Molecular recognition of a HicA family toxin by a nanobody

The target was a type II toxin-antitoxin system HicA family toxin from Methylobacterium, possibly a single domain of it: MAAVTPAAAIDRARALLVAEGFVEVGQGTRGESFYFSLPGAEGQLRVANHPRTPRQRLKHPEVVASLVVAEPLSEAALRGRLSATLRDFRARRGQPTMAIKPPRQL

The starting binder was a nanobody (VHH): QVQLQESGGGLVQAGGSLRLSCAASGRISSNFLMGWFRQAPGKEREFVAAIRLSNGSTNYADSVKGRFTISRDNAKNTVYLQMNSLKPEDTAVYYCAANDVRRVRRGSGYWGQGTQVTVSS

This is the structural model for those sequences.
């Protein structure tokens, strides 16, 4: 598939996150950044067309992972970046911590 | 602190219905996002449905849209999952999960112990 605009890629990423159980809980004032929460998980995942400034990172510590699409991307490239962002979201370095684990499988 | 307790699981024939309940106790508020996940043996936990307590907005996995409905009862601090037209592939342990969407400090969300749903053909 050919590359699509950052806006189209972001819309695709938002749909993919919803399919994974994320719920959009906020947007930036210019409609260029989107914030997602996952039930039972700490922190938010951000999708935007620009990186946060250091000041924005300090103001919003609840954002623990960010997908930035500042250039056209193919579907394959988008899915790769989204997968990496989801790993960041789940990593100990900023991932949600589950209070109770499911029963161990035999 | 918040504690979640699931109930309503059981054995049901394909095409049947069940209603799961998740009772929340402790310091729950309207800022909470609550939802259901499920995990079948040998598979990854997967999202089923979510509801924002503040406005009642809902979200569903594609595999359950049109068959499952999540709802809330604020008076009882309980969310429900109405499961209709059940299929054998819906067989799993169902977990209730919750978190405060406005939390500014890192911390854990909340999970129940799970309730077994078994759908026989």
């Amino acid at each position: 598939m050919a590359a699509v605009t950052p806006a189209a890629a972001i819309d695709r990423a938002r749909a993919l996150l919803v399919a994974e159980g994320f719920v959009e809980v906020g947007q930036g004032t210019r409609g260029e950044s989107f914030y997602f929460s996952l039930p039972g998980a700490e922190g938010q995942l951000r999708v935007a067309n620009h990186p946060r400034t250091p000041r924005q990172r300090l103001k919003h510590p609840e954002v623990v992972a960010s997908l930035v699409v500042a250039e056209p991307l193919s579907e394959a490239a988008l899915r790769g970046r989204l997968s990496a962002t989801l790993r960041d979201f789940r990593a100990r370095r900023g991932q949600p911590t589950m209070a109770i684990k499911p029963p161990r499988q035999l | 602190q918040v504690q979640l307790q699931e109930s309503g699981g059981g054995l049901v024939q394909a095409g049947g219905s069940l209603r799961l309940s998740c009772a929340a106790s402790g310091r729950i508020s309207s800022n909470f996002l609550m939802g259901w996940f499920r995990q079948a043996p040998g598979k990854e936990r997967e999202f089923v449905a979510a509801i924002r307590l503040s406005n009642g907005s809902t979200n569903y996995a594609d595999s359950v849209k049109g068959r499952f409905t999540i709802s809330r009862d604020n008076a009882k601090n309980t969310v429900y999952l109405q499961m209709n037209s059940l299929k054998p592939e819906d067989t799993a342990v169902y977990y209730c999960a919750a978190n405060d969407v406005r939390r500014v400090r890192r911390g854990s969300g909340y999970w129940g112990q799970g309730t077994q749903v078994t759908v026989s053909s």

The site centred on the target's loop from Leu38 to Gly43, flanked by strands bearing Val23, Val25, Ser37 and Gln44. The binder's Leu33, Phe37 and Ala97 gathered around the target's Pro39, while CDR3 and the framework residue Trp111 hydrogen-bonded to the loop's backbone. CDR2 met the target from Val18 to Val25, and other framework residues touched its C-terminal tail. Numbering is sequential along each chain and follows no antibody scheme.

All structures, and all gains, losses and ties described here, were computed rather than measured. Each round edited the binder and compared it with the current lead, the best design up to that point.

Round 1. The double mutant Asn99 to Thr and Ser108 to His, both in CDR3, looked like an improvement in the prediction. Asn99 had hydrogen-bonded to the target's Ser37 and the backbone of Gly40 and Ala41. Thr99 kept only the Ala41 bond, and His108, like the serine, merely grazed the target's Glu42. The pose shifted, however, and the binder's Ala98 formed a backbone-to-backbone hydrogen bond with the target's Gly40. A shorter residue at 99 may have let the main chains pair, although neither edit was isolated. Both were carried forward.

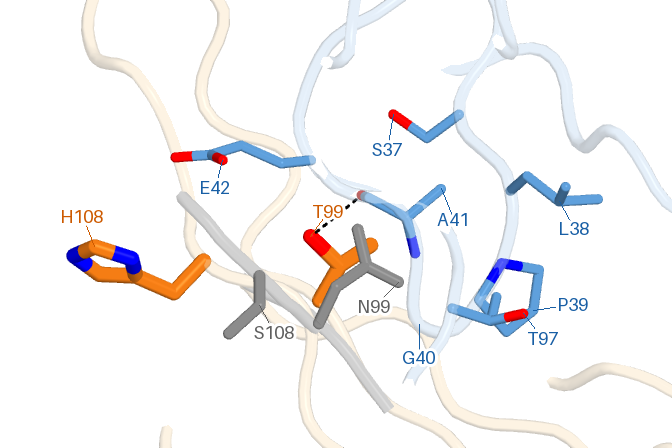
Asn99 to Thr and Ser108 to His beside target residues Ser37 to Glu42, with old side chains gray, new ones orange and the target blue. Each close-up shows one of several predicted models, with close polar atoms joined by dashes; only those that persist from model to model count as bonds in the text.

Round 2. One would expect the Val104 to Gly variant to bind more tightly than the current lead. This CDR3 valine had only brushed the target's His60 and Glu62, whereas the glycine hydrogen-bonded to Glu62 through its backbone. The binder's Ala50 also settled against the target's Pro39. Glycine permits backbone angles that a branched residue resists, which probably helped CDR3 fit. The edit was kept.

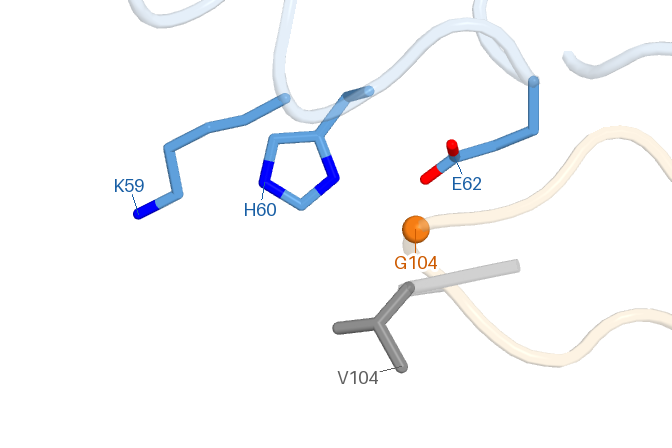
Val104 to Gly near the target's Lys59, His60 and Glu62.

Round 3. With Arg52 to Ala in CDR2 and Arg103 to Ser in CDR3, the binder was predicted to engage the target far less readily. Arg52 had lain across the target's Val23 and Val25, and Arg103 against its Tyr35 and His60. Neither short replacement held a steady contact. An arginine can pack through its hydrocarbon stem and flat head, and losing two such surfaces plausibly explained the result, in unknown shares. The current lead stood.

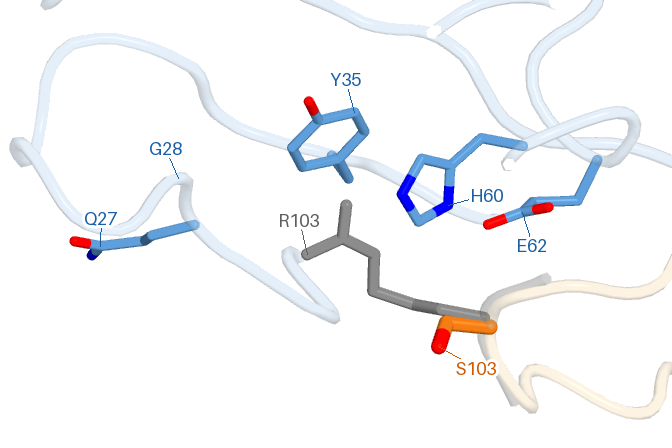
Arg103 to Ser near the target's Tyr35, His60 and Glu62.

Round 4. The pairing of Gly35 to Ile in CDR1 with Gly109 to Asn in CDR3 looked like a long step backward, and modelling found no reliable binding arrangement. The binder's Gly35 had sat just within reach of the target's Pro39, and Gly109 had made a backbone hydrogen bond to the target's Glu42. Either new side chain could have crowded this loop. Both edits were dropped.

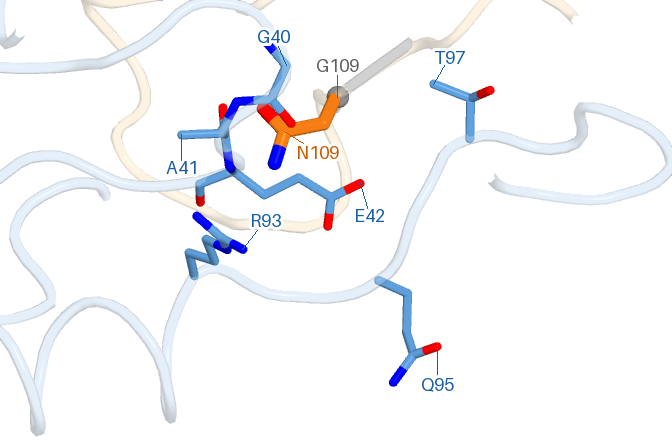
Gly109 to Asn, laid onto the earlier pose, near the target's Gly40, Ala41, Glu42 and Arg93.

Round 5. The Arg102 to Ser variant was expected to bind about as tightly as the current lead. Both residues at this CDR3 position made only glancing contact with the target's Gln44, so the arginine's length and charge apparently contributed little. The edit was not adopted.

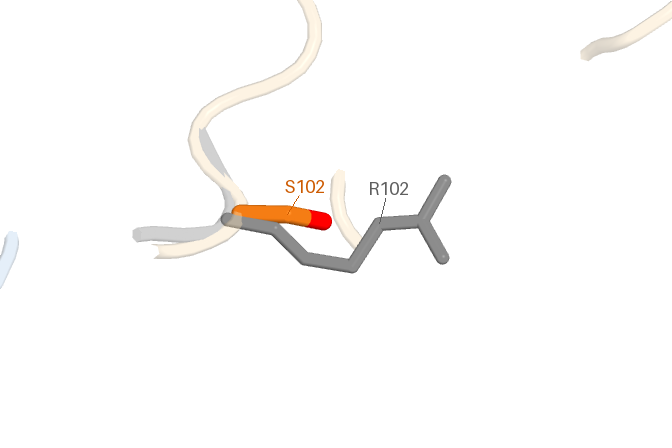
Arg102 to Ser, with no target residue close enough to be drawn.

Round 6. Given Gly35 to Val, the binder was computed to associate far less readily. The glycine had left room beside the target's Pro39, and with valine there the complex could not be placed with confidence. A branched side chain probably occupied space the proline needed, which suggested that Ile35 alone could have accounted for round 4. Glycine stayed.

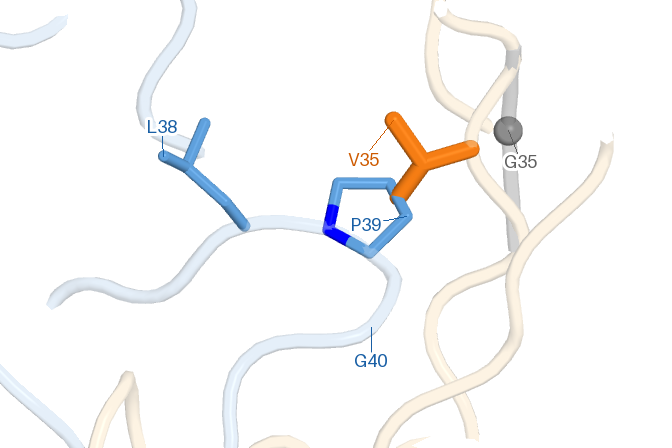
Gly35 to Val, laid onto the earlier pose, beside the target's Leu38, Pro39 and Gly40.

Round 7. The mutant combining Gly104 to Arg and Gly107 to Asp, both in CDR3, looked like a setback in the model. Arg104 kept the backbone bond to the target's Glu62 and packed against Lys59 and His60, but brought its positive charge close to that of Lys59. Asp107 skimmed more of the target than glycine had, without gaining a firm hold. The pose shifted, and the binder's Arg103 left the target's Tyr35. Charge repulsion may have contributed, but the edits were not separated. Neither was kept.

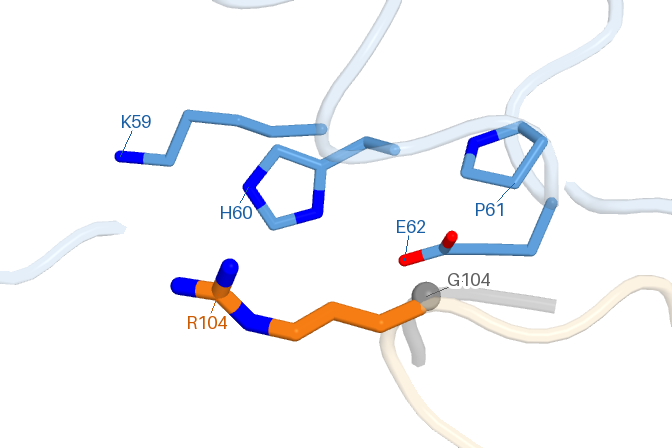
Gly104 to Arg beside the target's Lys59, His60, Pro61 and Glu62.

Round 8. One would expect Arg103 to Leu to weaken binding relative to the current lead. The arginine had rested on the target's Tyr35 and His60, whereas leucine lost Tyr35 and scarcely reached Gln44, His60 or Glu62. Hydrophobicity was therefore not enough, and the two rings seemed to favor arginine's reach and planar, cationic head. Arg103 was retained.

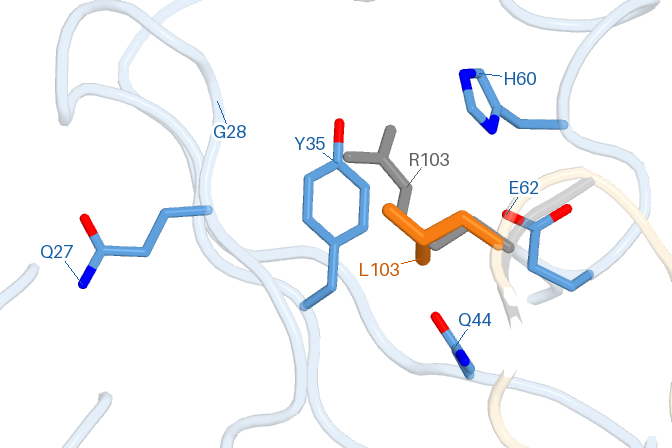
Arg103 to Leu near the target's Tyr35, Gln44, His60 and Glu62.

Round 9. Carrying Arg102 to Ser and Gly107 to Asn, the binder was predicted to bind more readily. Gly107 had hardly met the target, but Asn107 packed against its Gly43 and hydrogen-bonded to Gln44, a natural partner for another amide. Ser102 added a backbone bond to Gln44. Elsewhere, the binder's Thr99 gained bonds to the target backbone at Leu38 and Gly40, and Arg52 gained one at Val25. Because Ser102 alone had been neutral, the gain probably came from Asn107 or from the two acting together. This variant became the current lead.

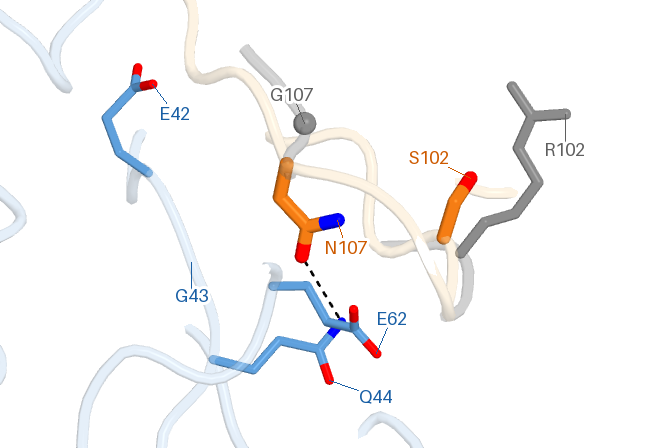
Gly107 to Asn and Arg102 to Ser near the target's Glu42, Gly43, Gln44 and Glu62.

Round 10. The Gly109 to Lys mutant looked much poorer in the calculation. Lysine lay against the target's Gly40, Ala41 and Glu42, but forfeited the glycine's backbone bond to Glu42 and formed no salt bridge in its place. Farther away, the binder's Phe47 lost the target's Leu38, and Asn59 lost Gly21. A side chain here seemed to disturb the seating of the whole binder. The edit was discarded.

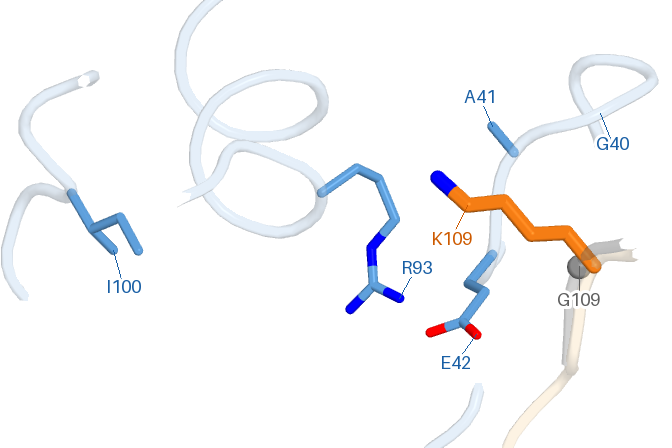
Gly109 to Lys near the target's Gly40, Ala41, Glu42 and Arg93.

Round 11. The variant with Val101 to Ile and Tyr110 to Arg, both in CDR3, was expected to bind far more weakly than the current lead. Ile101 still packed on the target's Val25 but lacked the valine's backbone bond to Gln44, and the binder's Arg52 and Asn59 each lost a bond to the target backbone. Position 110 remained at the fringe of the target's Gly40. Isoleucine's extra carbon may have displaced CDR3, though this round could not apportion the loss. Neither edit was kept.

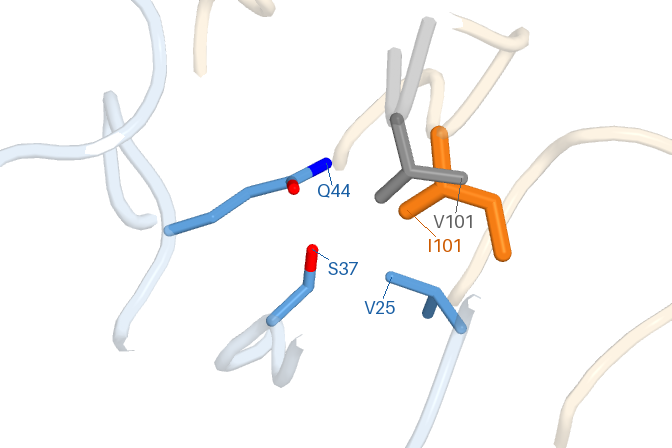
Val101 to Ile beside the target's Val25, Ser37 and Gln44.

Round 12. With Asn107 to Lys and Tyr110 to Val, predicted binding declined. Lysine gave up the asparagine's contacts with the target's Gly43 and Gln44 and only grazed Ala41 and Glu42. Val110, like tyrosine, was marginal to the target's Gly40. The binder's Thr99 and Arg105 also lost hydrogen bonds. The result was consistent with a preference for a compact amide at 107, but Val110 may have shared the cost. The current lead was unchanged.

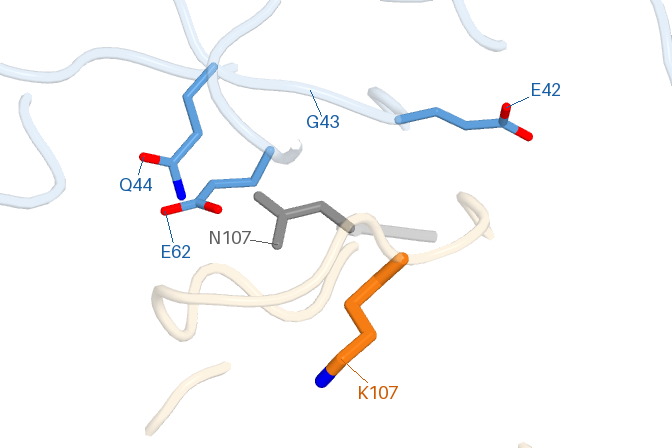
Asn107 to Lys near the target's Glu42, Gly43, Gln44 and Glu62.

Round 13. The Ser102 to Pro and Tyr110 to Phe mutant looked like a step backward in the prediction. Proline, which has no amide hydrogen and restricts the chain, lost the serine's backbone bond to the target's Gln44. Phe110 made only faint contacts. The binder's Arg106 and Asn107 found new hydrogen bonds, but Phe47 and Asn59 let go of the target's Leu38 and Gly21, respectively. CDR3 may have rearranged at the expense of the wider interface, through either edit. Both were set aside.

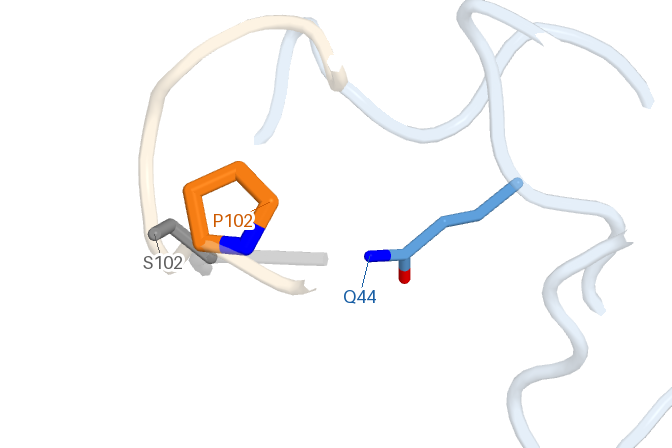
Ser102 to Pro beside the target's Gln44.

Round 14. One would expect Tyr110 to Arg, on its own, to bind more weakly than the current lead. Neither residue did more than brush the target's Gly40, so direct contact did not explain the outcome. Bonds from the binder's Ala98 to the target's Gly40 and from Thr99 to Leu38 disappeared while others formed, hinting that tyrosine supported the shape of CDR3. The larger loss in round 11 implied an added cost from Ile101. Tyr110 stayed.

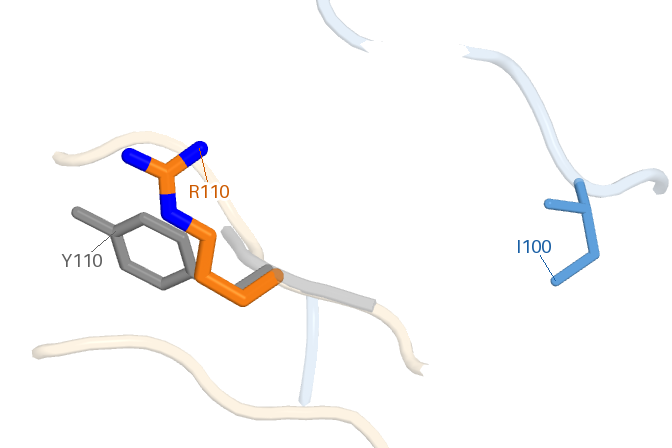
Tyr110 to Arg near the target's Ile100.

Round 15. Edited with Val101 to Ser and Asn107 to Asp, the binder was modelled as binding far less readily. Ser101 lost both the packing against the target's Val25 and the backbone bond to Gln44. Asp107 hydrogen-bonded to the target's Ser37 and Gln44, but pressed against the similarly charged Glu42. The binder's Ala50 also left the target's Pro39. Lost hydrophobic packing, acid repulsion or both could have outweighed the added bond. Neither edit was retained.

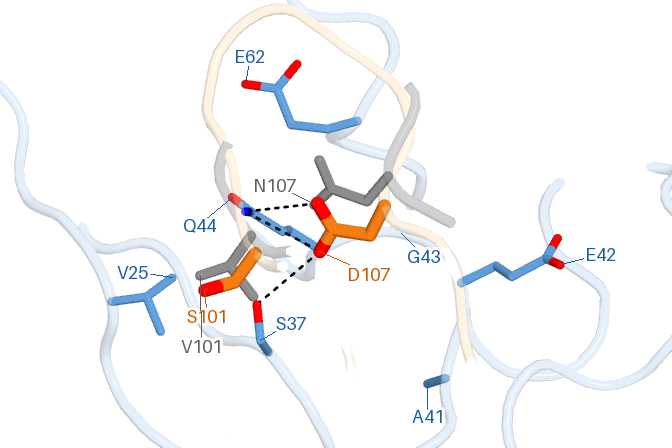
Asn107 to Asp and Val101 to Ser near the target's Val25, Ser37, Glu42 and Gln44.

Round 16. The Thr99 to Ser mutant looked roughly equivalent to the current lead in the model. Serine preserved the hydrogen bonds to the target backbone at Leu38, Gly40 and Ala41, although the binder's Asn107 no longer packed against Gly43. The hydroxyl appeared to matter more than the methyl group. Threonine remained in place.

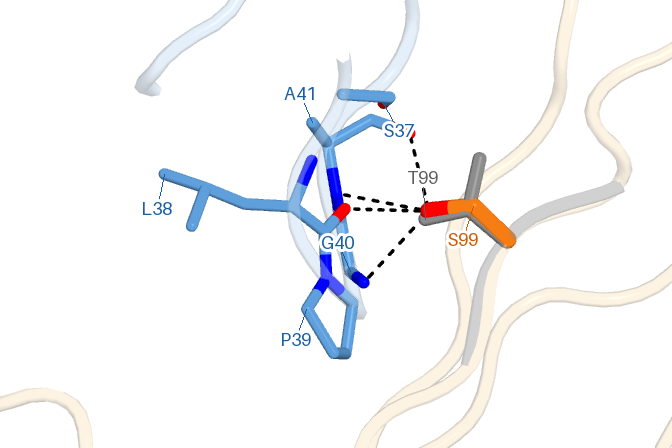
Thr99 to Ser beside target residues Ser37 to Ala41.

Round 17. The Gly35 to Tyr variant was expected to bind far more weakly than the current lead. The glycine's light contact with the target's Pro39 gave way to no credible complex. Aromatic rings often stack well on proline, but here there seemed to be no room for one, just as there had been none for valine. The edit was dropped.

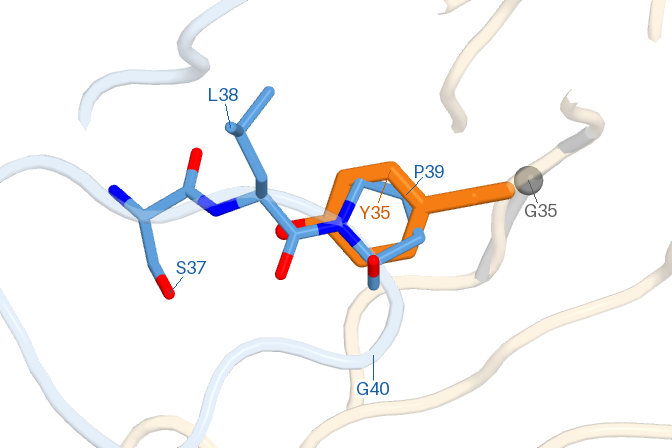
Gly35 to Tyr, laid onto the earlier pose, beside target residues Ser37 to Gly40.

Round 18. With Ala97 to Leu, at the base of CDR3, predicted binding fell sharply. Alanine's methyl group had packed directly against the target's Pro39, and with leucine no dependable pose emerged. The larger side chain probably overfilled the same recess that the binder's Gly35 lined. Alanine was retained.

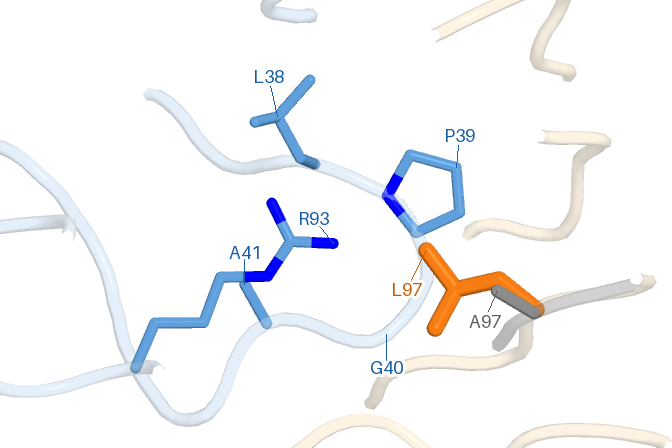
Ala97 to Leu, laid onto the earlier pose, near target residues Leu38 to Ala41 and Arg93.

The best design overall was the one from round 9: QVQLQESGGGLVQAGGSLRLSCAASGRISSNFLMGWFRQAPGKEREFVAAIRLSNGSTNYADSVKGRFTISRDNAKNTVYLQMNSLKPEDTAVYYCAATDVSRGRRNHGYWGQGTQVTVSS

It carried Asn99 to Thr, Arg102 to Ser, Val104 to Gly, Gly107 to Asn and Ser108 to His. Its predicted binding was far better than that of the starting design, and its interface was modelled with confidence.

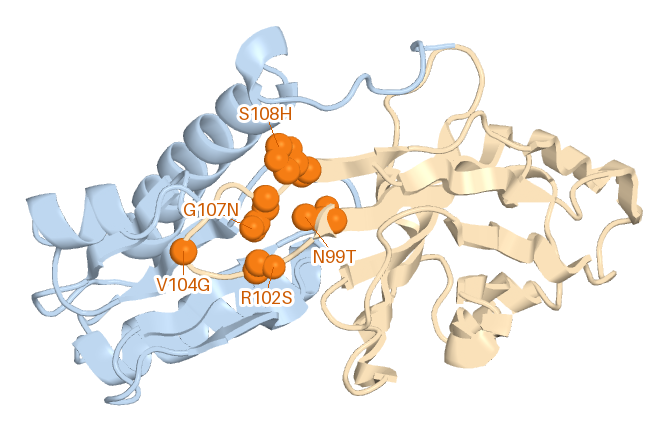
The final complex, with the target pale blue, the binder pale orange and side chains that differ from the start as orange spheres.

The predictions favored a binder that cradled the target's Pro39 with Leu33, Phe37, Ala50 and Ala97, and left space at Gly35. Around this recess they favored bonding to the target's loop, through a small hydroxyl residue at binder position 99 and the backbones of Ala98 and Gly109. Valine at 101 suited the target's Val25, and a neutral amide at 107 suited Gln44, though both were varied only alongside other edits. Arginine at 103 and glycine at 104 were preferred near the target's His60 and Glu62, and tyrosine at 110 seemed to help indirectly. The binder's Arg52 and Asn59 held the target's Val18 to Val25 stretch, without being tested singly.

The predictions argued most strongly against added bulk at binder positions 35, 97 and 109. More tentatively, they discouraged proline at 102, a charge at 107 and a positive charge facing the target's Lys59. On this target, extra side-chain contact tended not to repay the loss of a backbone hydrogen bond.